The starting design is a 114-residue nanobody set against a RelE/ParE family toxin from a Sphingomonas type II toxin-antitoxin system.

Target sequence, possibly one domain of the protein: MAIVSWSIAASVELQAIIDFIDLSDSPAADRLGRRLAAAARSLDTFPNRGCEIAPGIRQLSVVYPYLIRYRVAGDRFEILSVRHGARDEDG

Starting nanobody: QVQLQESGGGLVQAGGSLRLSCAASGSFSSRSAMGWYRQAPGKQREFVAISYIVQDYYAGSVKGRFTISRDNAKNTVYLQMNSLEPEDTAVYYCNVRKAGRDYWGQGTQVTVSA

The predicted pose of the binder on its target:
Amino acid sequence: MAIVSWSIAASVELQAIIDFIDLSDSPAADRLGRRLAAAARSLDTFPNRGCEIAPGIRQLSVVYPYLIRYRVAGDRFEILSVRHGARDEDG
Amino acid sequence: QVQLQESGGGLVQAGGSLRLSCAASGSFSSRSAMGWYRQAPGKQREFVAISYIVQDYYAGSVKGRFTISRDNAKNTVYLQMNSLEPEDTAVYYCNVRKAGRDYWGQGTQVTVSA
Repeated sequence: MAIVSWSIAASVELQAIIDFIDLSDSPAADRLGRRLAAAARSLDTFPNRGCEIAPGIRQLSVVYPYLIRYRVAGDRFEILSVRHGARDEDG
Repeated sequence: QVQLQESGGGLVQAGGSLRLSCAASGSFSSRSAMGWYRQAPGKQREFVAISYIVQDYYAGSVKGRFTISRDNAKNTVYLQMNSLEPEDTAVYYCNVRKAGRDYWGQGTQVTVSA
């Protein structure tokens, strides 16, 4: 069974995204938080769901417009960042 | 407005355990980050533990001894403190982050005697 963990940076980024939306729409913030967390958890069953963007680094884009980057090391998956795709689009 | 009330502090001998509780009231999101900080006399407030939406984190000095947990239905965060040392003596403060702001309780005193 695969192990999914979150880096502090990714946890802070997710929290900041949720806090920002919570300013105007608390139910939407809650729904988005659940969707992003669930997308990350899905890697325990679907580890190759994201696209490889560097050796051992993959990117999951199933919760538009957010991008989840994660490191793969054997059966361990570490969530490295959660970012709005439009802000990082030209990268 | 969030209001926070800590409880569970007290005097305990080294090696003992305490469980702190922090009840949040007022407008509160179950997805808010909740945590614990502490301040010893003459020192600055320092991080102890925080529970984010997806994972919990601890200061190195308490890792393995303290456990943060939360009951979102009761809007309460807990800190289970085991293997207490005299250096853990401090006022422990609950923290909730809501809408980009940090909210603090009044603190509860924890005193660990040798």

All structures here are computer models, and every binding outcome is predicted from them rather than measured. Numbering is sequential along each chain and follows no antibody scheme.

The nanobody lies mostly against helical parts of the toxin. In CDR1, Arg31 pairs with target Asp30, and both Arg31 and Ala33 meet target Gln15. In CDR2, Tyr52, Ile53 and Val54 cover the surface around target Ser11 and Gln15, while Gln55 and Tyr57 hydrogen-bond to the toxin's backbone around Trp6. From CDR3, Arg97 forms a salt bridge with target Asp19.

The first mutant combines S29Y and G100F, and computed binding goes up. Binder Gly100 only grazes target Asp19, whereas Phe100 lies against target Ala16, Asp19, Phe20 and Leu23. Both it and neighboring Ala99 gain backbone hydrogen bonds to that aspartate, and binder Tyr29 reaches target Ser26. Covering a largely hydrophobic patch with a ring plausibly helps, though this mutant cannot separate the changes. Both enter the current lead.

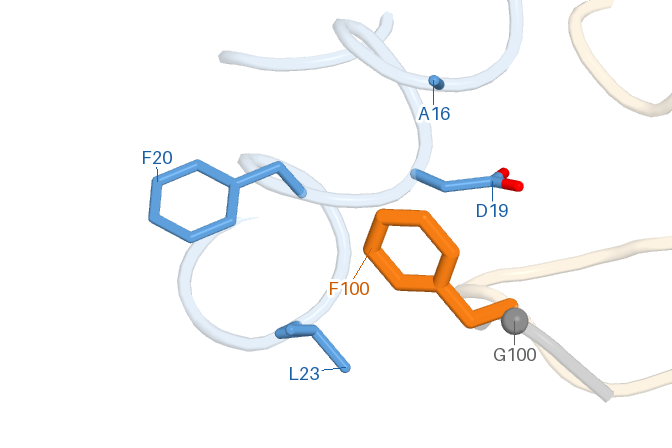
G100F beside target Ala16, Asp19, Phe20 and Leu23, with the old side chain gray, the new one orange and target residues blue. Throughout, dashed lines are the polar contacts of just the one model drawn; the text follows the consensus of the predictions, so the two can differ.

R97S is predicted to be deleterious. The binder's Arg97 salt bridge to target Asp19 disappears, and the short, uncharged serine finds no lasting contact. Losing that charge pair is the likely cost, so arginine stays.

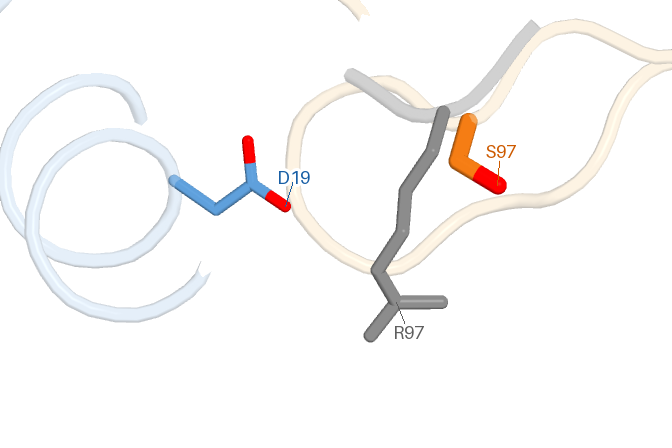
R97S beside target Asp19.

With V54F and Q55V, the mutant ranks far worse. In the current lead, Val54 nestles among target Trp6, Ser11, Leu14 and Ala37, and binder Gln55 hydrogen-bonds to the backbone of that tryptophan. The mutant cannot be placed reliably, so its contacts are unknown. Phenylalanine may be too large for valine's space, but that is conjecture. Neither change is kept.

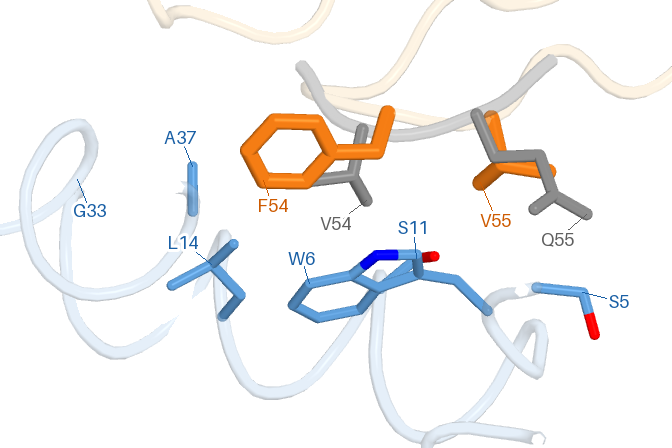
V54F and Q55V near target Trp6, Ser11, Leu14 and Ala37.

Q55D with Y57G makes the modelled interaction much weaker. Binder Asp55 preserves glutamine's contacts with target Trp6. Gly57, however, loses the tyrosine's hydrogen bonds to the toxin's backbone from Trp6 to Ile8 and to its Ser11, along with the ring's packing. Binder Arg31 and Tyr52 also lose contacts with target Gln15. The missing tyrosine is the likelier cause, and the pair is dropped.

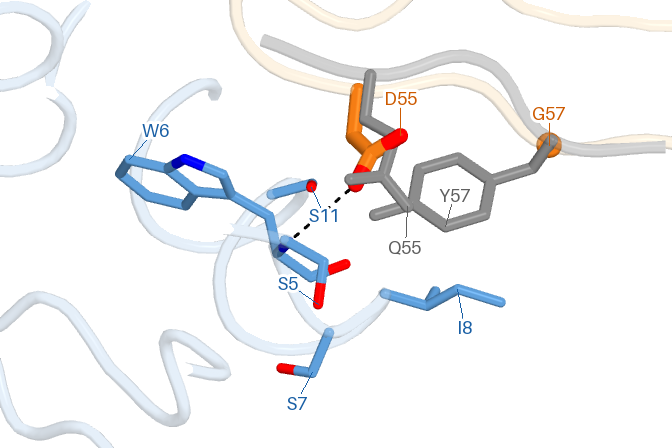
Y57G and Q55D near target Trp6, Ser7, Ile8 and Ser11.

Y52W is computed to be unfavorable. Like tyrosine, tryptophan touches target Ser11, Val12 and Gln15, but binder Ala33 slips off target Gln15 and binder Val54 off target Ser11. The larger ring may hold its place at its neighbors' expense. The current lead keeps Tyr52.

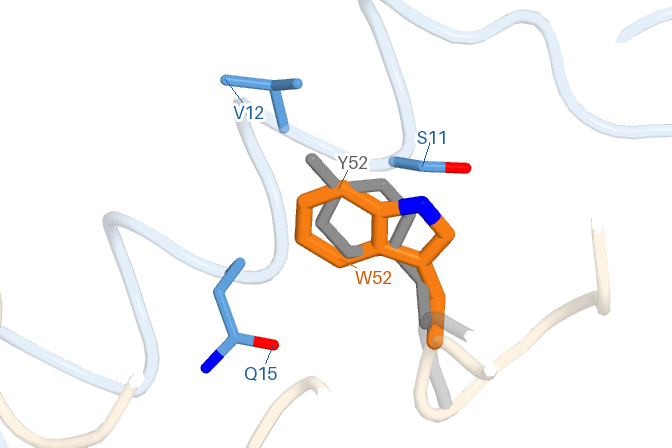
Y52W against target Ser11, Val12 and Gln15.

Together, Y57H and F100W are predicted to be neutral. Binder His57 still hydrogen-bonds to target Ser11 but no longer to the toxin's backbone, and binder Trp100 retains only target Phe20 and Leu23. Elsewhere, binder Ile53 gains contacts with target Gln15, while binder Lys98 loses a salt bridge to target Asp22. The contacts do not explain why these losses cost so little. Neither change is adopted.

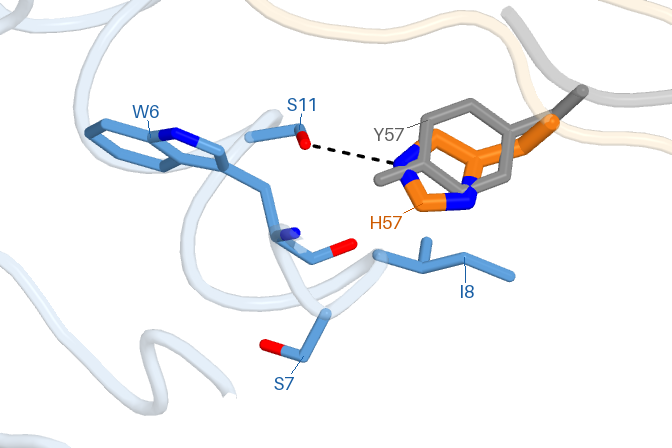
Y57H beside target Trp6, Ser7, Ile8 and Ser11.

With A33Y and A99R, computed binding goes down. Binder Arg99 gains a salt bridge to target Asp22 and a hydrogen bond to target Ser26. However, binder positions 99 and 100 lose their backbone hydrogen bonds to target Asp19, and binder Tyr33 lacks the one alanine makes to target Gln15. Larger side chains may be displacing well-seated backbone, so attractive new contacts need not mean a net gain. Both alanines stay.

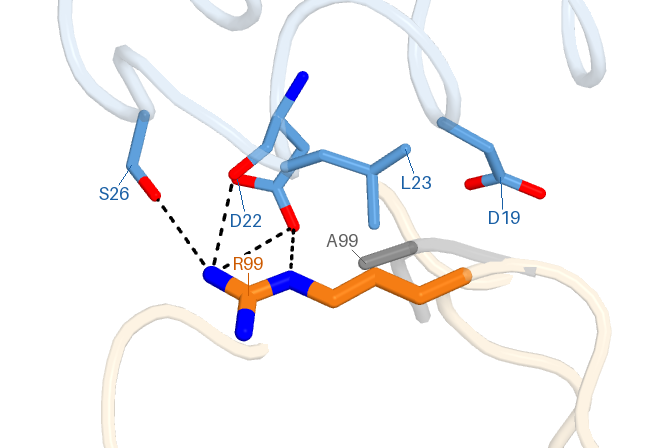
A99R near target Asp19, Asp22, Leu23 and Ser26.

The mutant carrying S30Y and Q55G ranks better. Binder Ser30 scarcely reaches target Asp30, whereas Tyr30 rests on target Gly33 and Arg34. Binder Gly55 gives up glutamine's contacts with target Trp6. The ring's new packing may outweigh that loss, or glycine may relax the CDR2 turn. Both changes join the current lead.

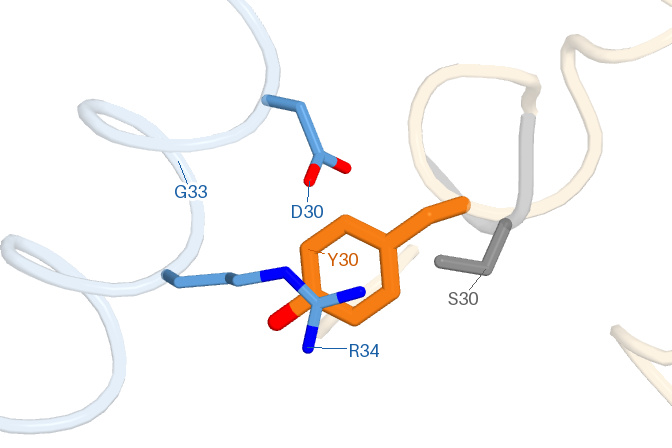
S30Y near target Asp30, Gly33 and Arg34.

R31T is predicted to be beneficial. Binder Arg31, by now paired with target Asp22, surrenders that salt bridge. Threonine keeps the backbone hydrogen bond to target Gln15 and the packing against target Ile18 and Asp30, and adds a hydrogen bond to the latter. Nearby, binder Ile53 shifts from target Leu14 and Ile18 to Arg34. A compact polar side chain seems to fit better here, and Thr31 is carried forward.

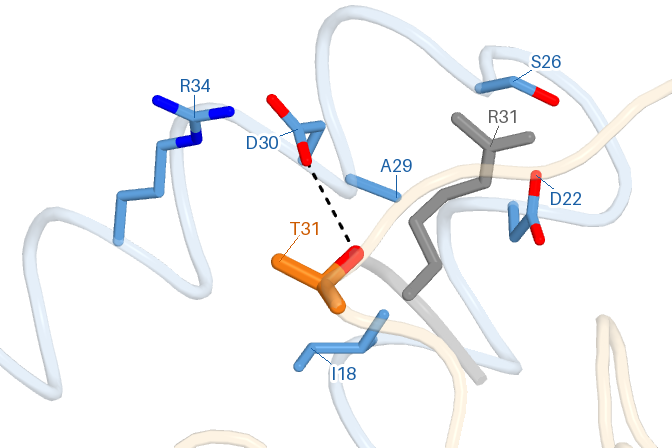
R31T among target Ile18, Asp22, Asp30 and Arg34.

Y52S and F100A send computed binding sharply down. Binder Ser52 loses tyrosine's hold on target Ser11 and Gln15. Binder Ala100 keeps its backbone hydrogen bond to target Asp19 but leaves target Ala16, Phe20 and Leu23. Two rings vanish at once, so the cost cannot be assigned to either alone. The current lead stands.

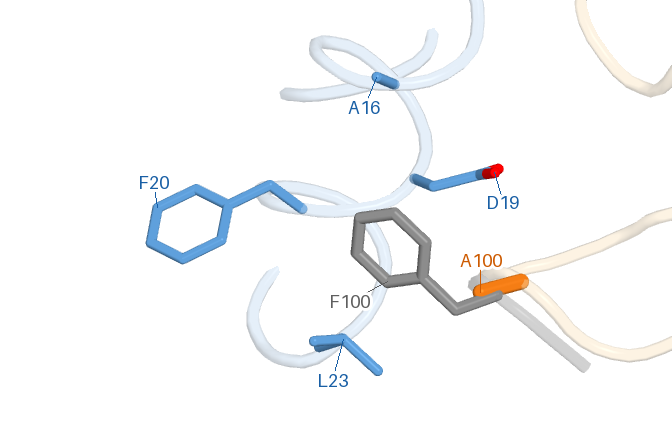
F100A beside target Ala16, Asp19, Phe20 and Leu23.

Y29D with A33L is computed to be strongly unfavorable. Where binder Tyr29 rests on target Ser26 and Asp30, aspartate brings a negative charge close to the already negative Asp30. Binder Leu33 still touches target Gln15, but binder Thr31 loses its hydrogen bonds to target Gln15 and Asp30. Repulsion and crowding could both contribute, and both changes are discarded.

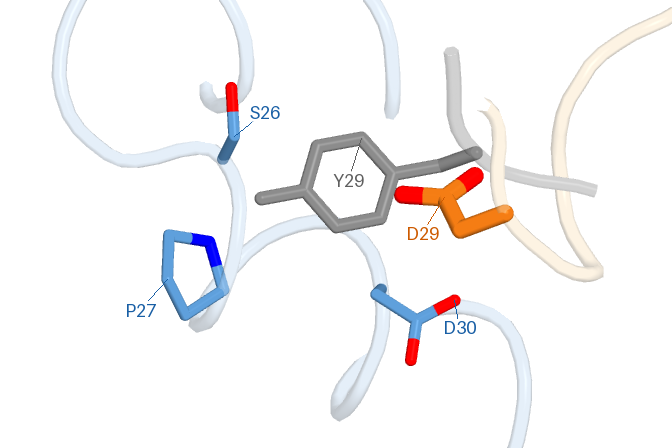
Y29D near target Ser26, Pro27 and Asp30.

I53L leaves computed binding about level. The binder's side chain trades contact with target Arg34 for target Gly33 and Ala37, apparently an even exchange between similarly sized hydrophobic residues. Ile53 remains.

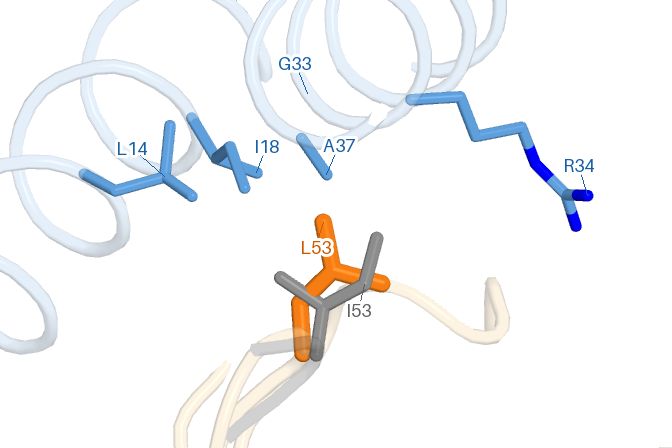
I53L near target Gly33, Arg34 and Ala37.

The Y29F and S32A mutant ranks about the same as the current lead. Binder Phe29 loses steady contact with target Ser26 and Asp30, while binder Phe28 picks up target Pro27. Binder position 32 only brushes target Gln15 as either serine or alanine. Neither hydroxyl appears essential, and the changes are not retained.

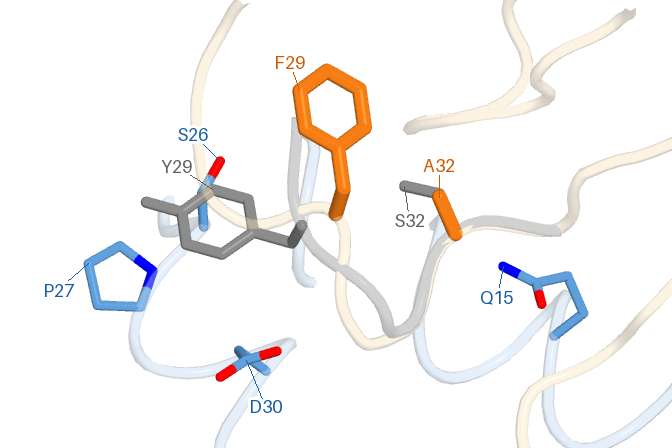
Y29F and S32A near target Gln15, Ser26, Pro27 and Asp30.

T31F plus V54Q is predicted to be highly deleterious. Binder Phe31 loses all of threonine's contacts with target Gln15, Ile18 and Asp30. Binder Gln54 gains a hydrogen bond to target Ser11 but abandons target Leu14 and Ala37. A bulky ring in a tight site, a polar amide in a mostly hydrophobic one, or both could be responsible. Neither is kept.

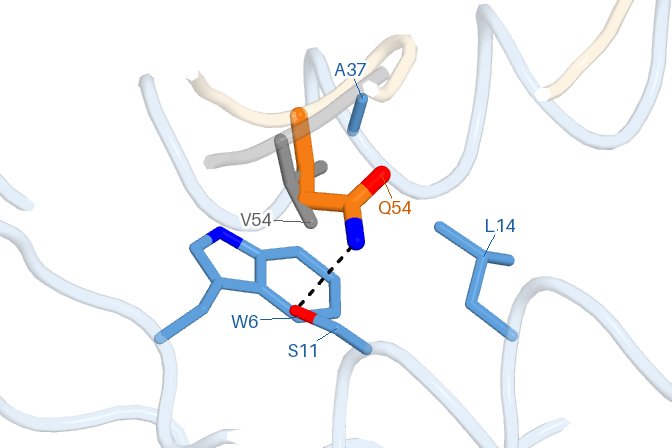
V54Q among target Trp6, Ser11, Leu14 and Ala37.

With Y52T, the modelled interaction gets weaker. Threonine loses the ring's contacts with target Ser11 and Gln15. Binder Ala33 also leaves target Gln15, and binder Tyr57 loses its hydrogen bond to target Ser11. Since tryptophan also ranks worse, tyrosine's size and shape seem to suit this site, and it stays.

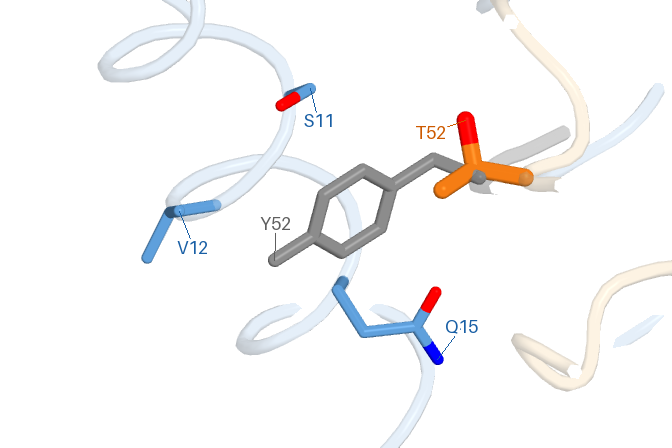
Y52T beside target Ser11, Val12 and Gln15.

Y29S, which restores the starting residue, is predicted to be neutral. Serine replaces tyrosine's packing against target Ser26 and Asp30 with a hydrogen bond to that aspartate. This suggests that G100F supplies most of the first mutant's gain, although the surrounding sequence has since changed. The current lead is unaltered.

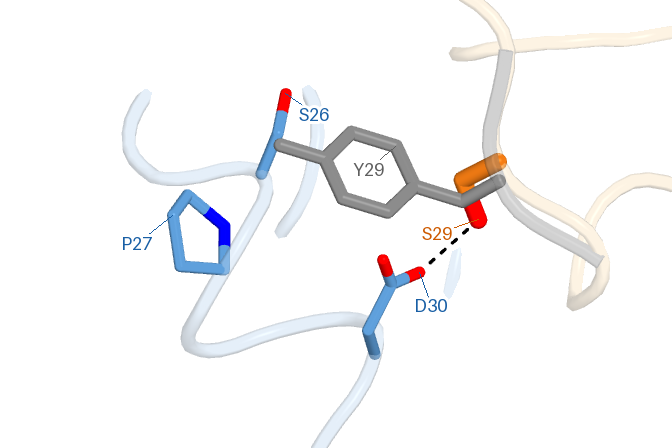
Y29S near target Ser26, Pro27 and Asp30.

The best design overall carries S29Y, S30Y, R31T, Q55G and G100F. It ranks far better than the start, and its interface is predicted with moderate confidence.

Final sequence: QVQLQESGGGLVQAGGSLRLSCAASGSFYYTSAMGWYRQAPGKQREFVAISYIVGDYYAGSVKGRFTISRDNAKNTVYLQMNSLEPEDTAVYYCNVRKAFRDYWGQGTQVTVSA

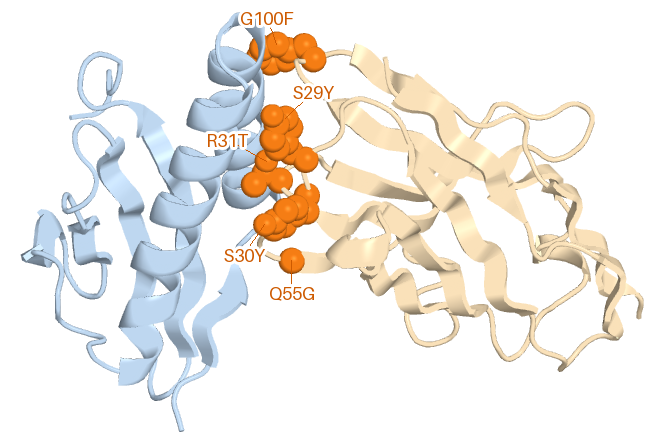
The final complex, with the target pale blue, the binder pale orange and side chains that differ from the start as orange spheres.

Against this toxin, the predictions favor a binder that combines aromatic packing with well-placed hydrogen bonds. Binder Phe100 covers the hydrophobic patch around target Phe20 and Leu23, binder Tyr52 fits against target Ser11 and Gln15, and binder Tyr57 engages target Ser11 and the backbone near Trp6. They also favor positive charge facing target Asp19, supplied by binder Arg97, with neighboring Lys98 pairing with target Asp22.

Elsewhere on the binder, they favor compact, polar threonine at 31 and, on evidence from paired changes only, a small hydrophobic residue at 54, alanines at 33 and 99, and Tyr30 together with Gly55. Binder positions 29, 32 and 53 allow some variation. The predictions argue against removing the charge at 97 or resizing the side chain at 52. Less directly, they warn against stripping the rings from 57 or 100, adding bulk at 33, 54 or 99, putting a ring at 31, or placing an acidic side chain beside target Asp30.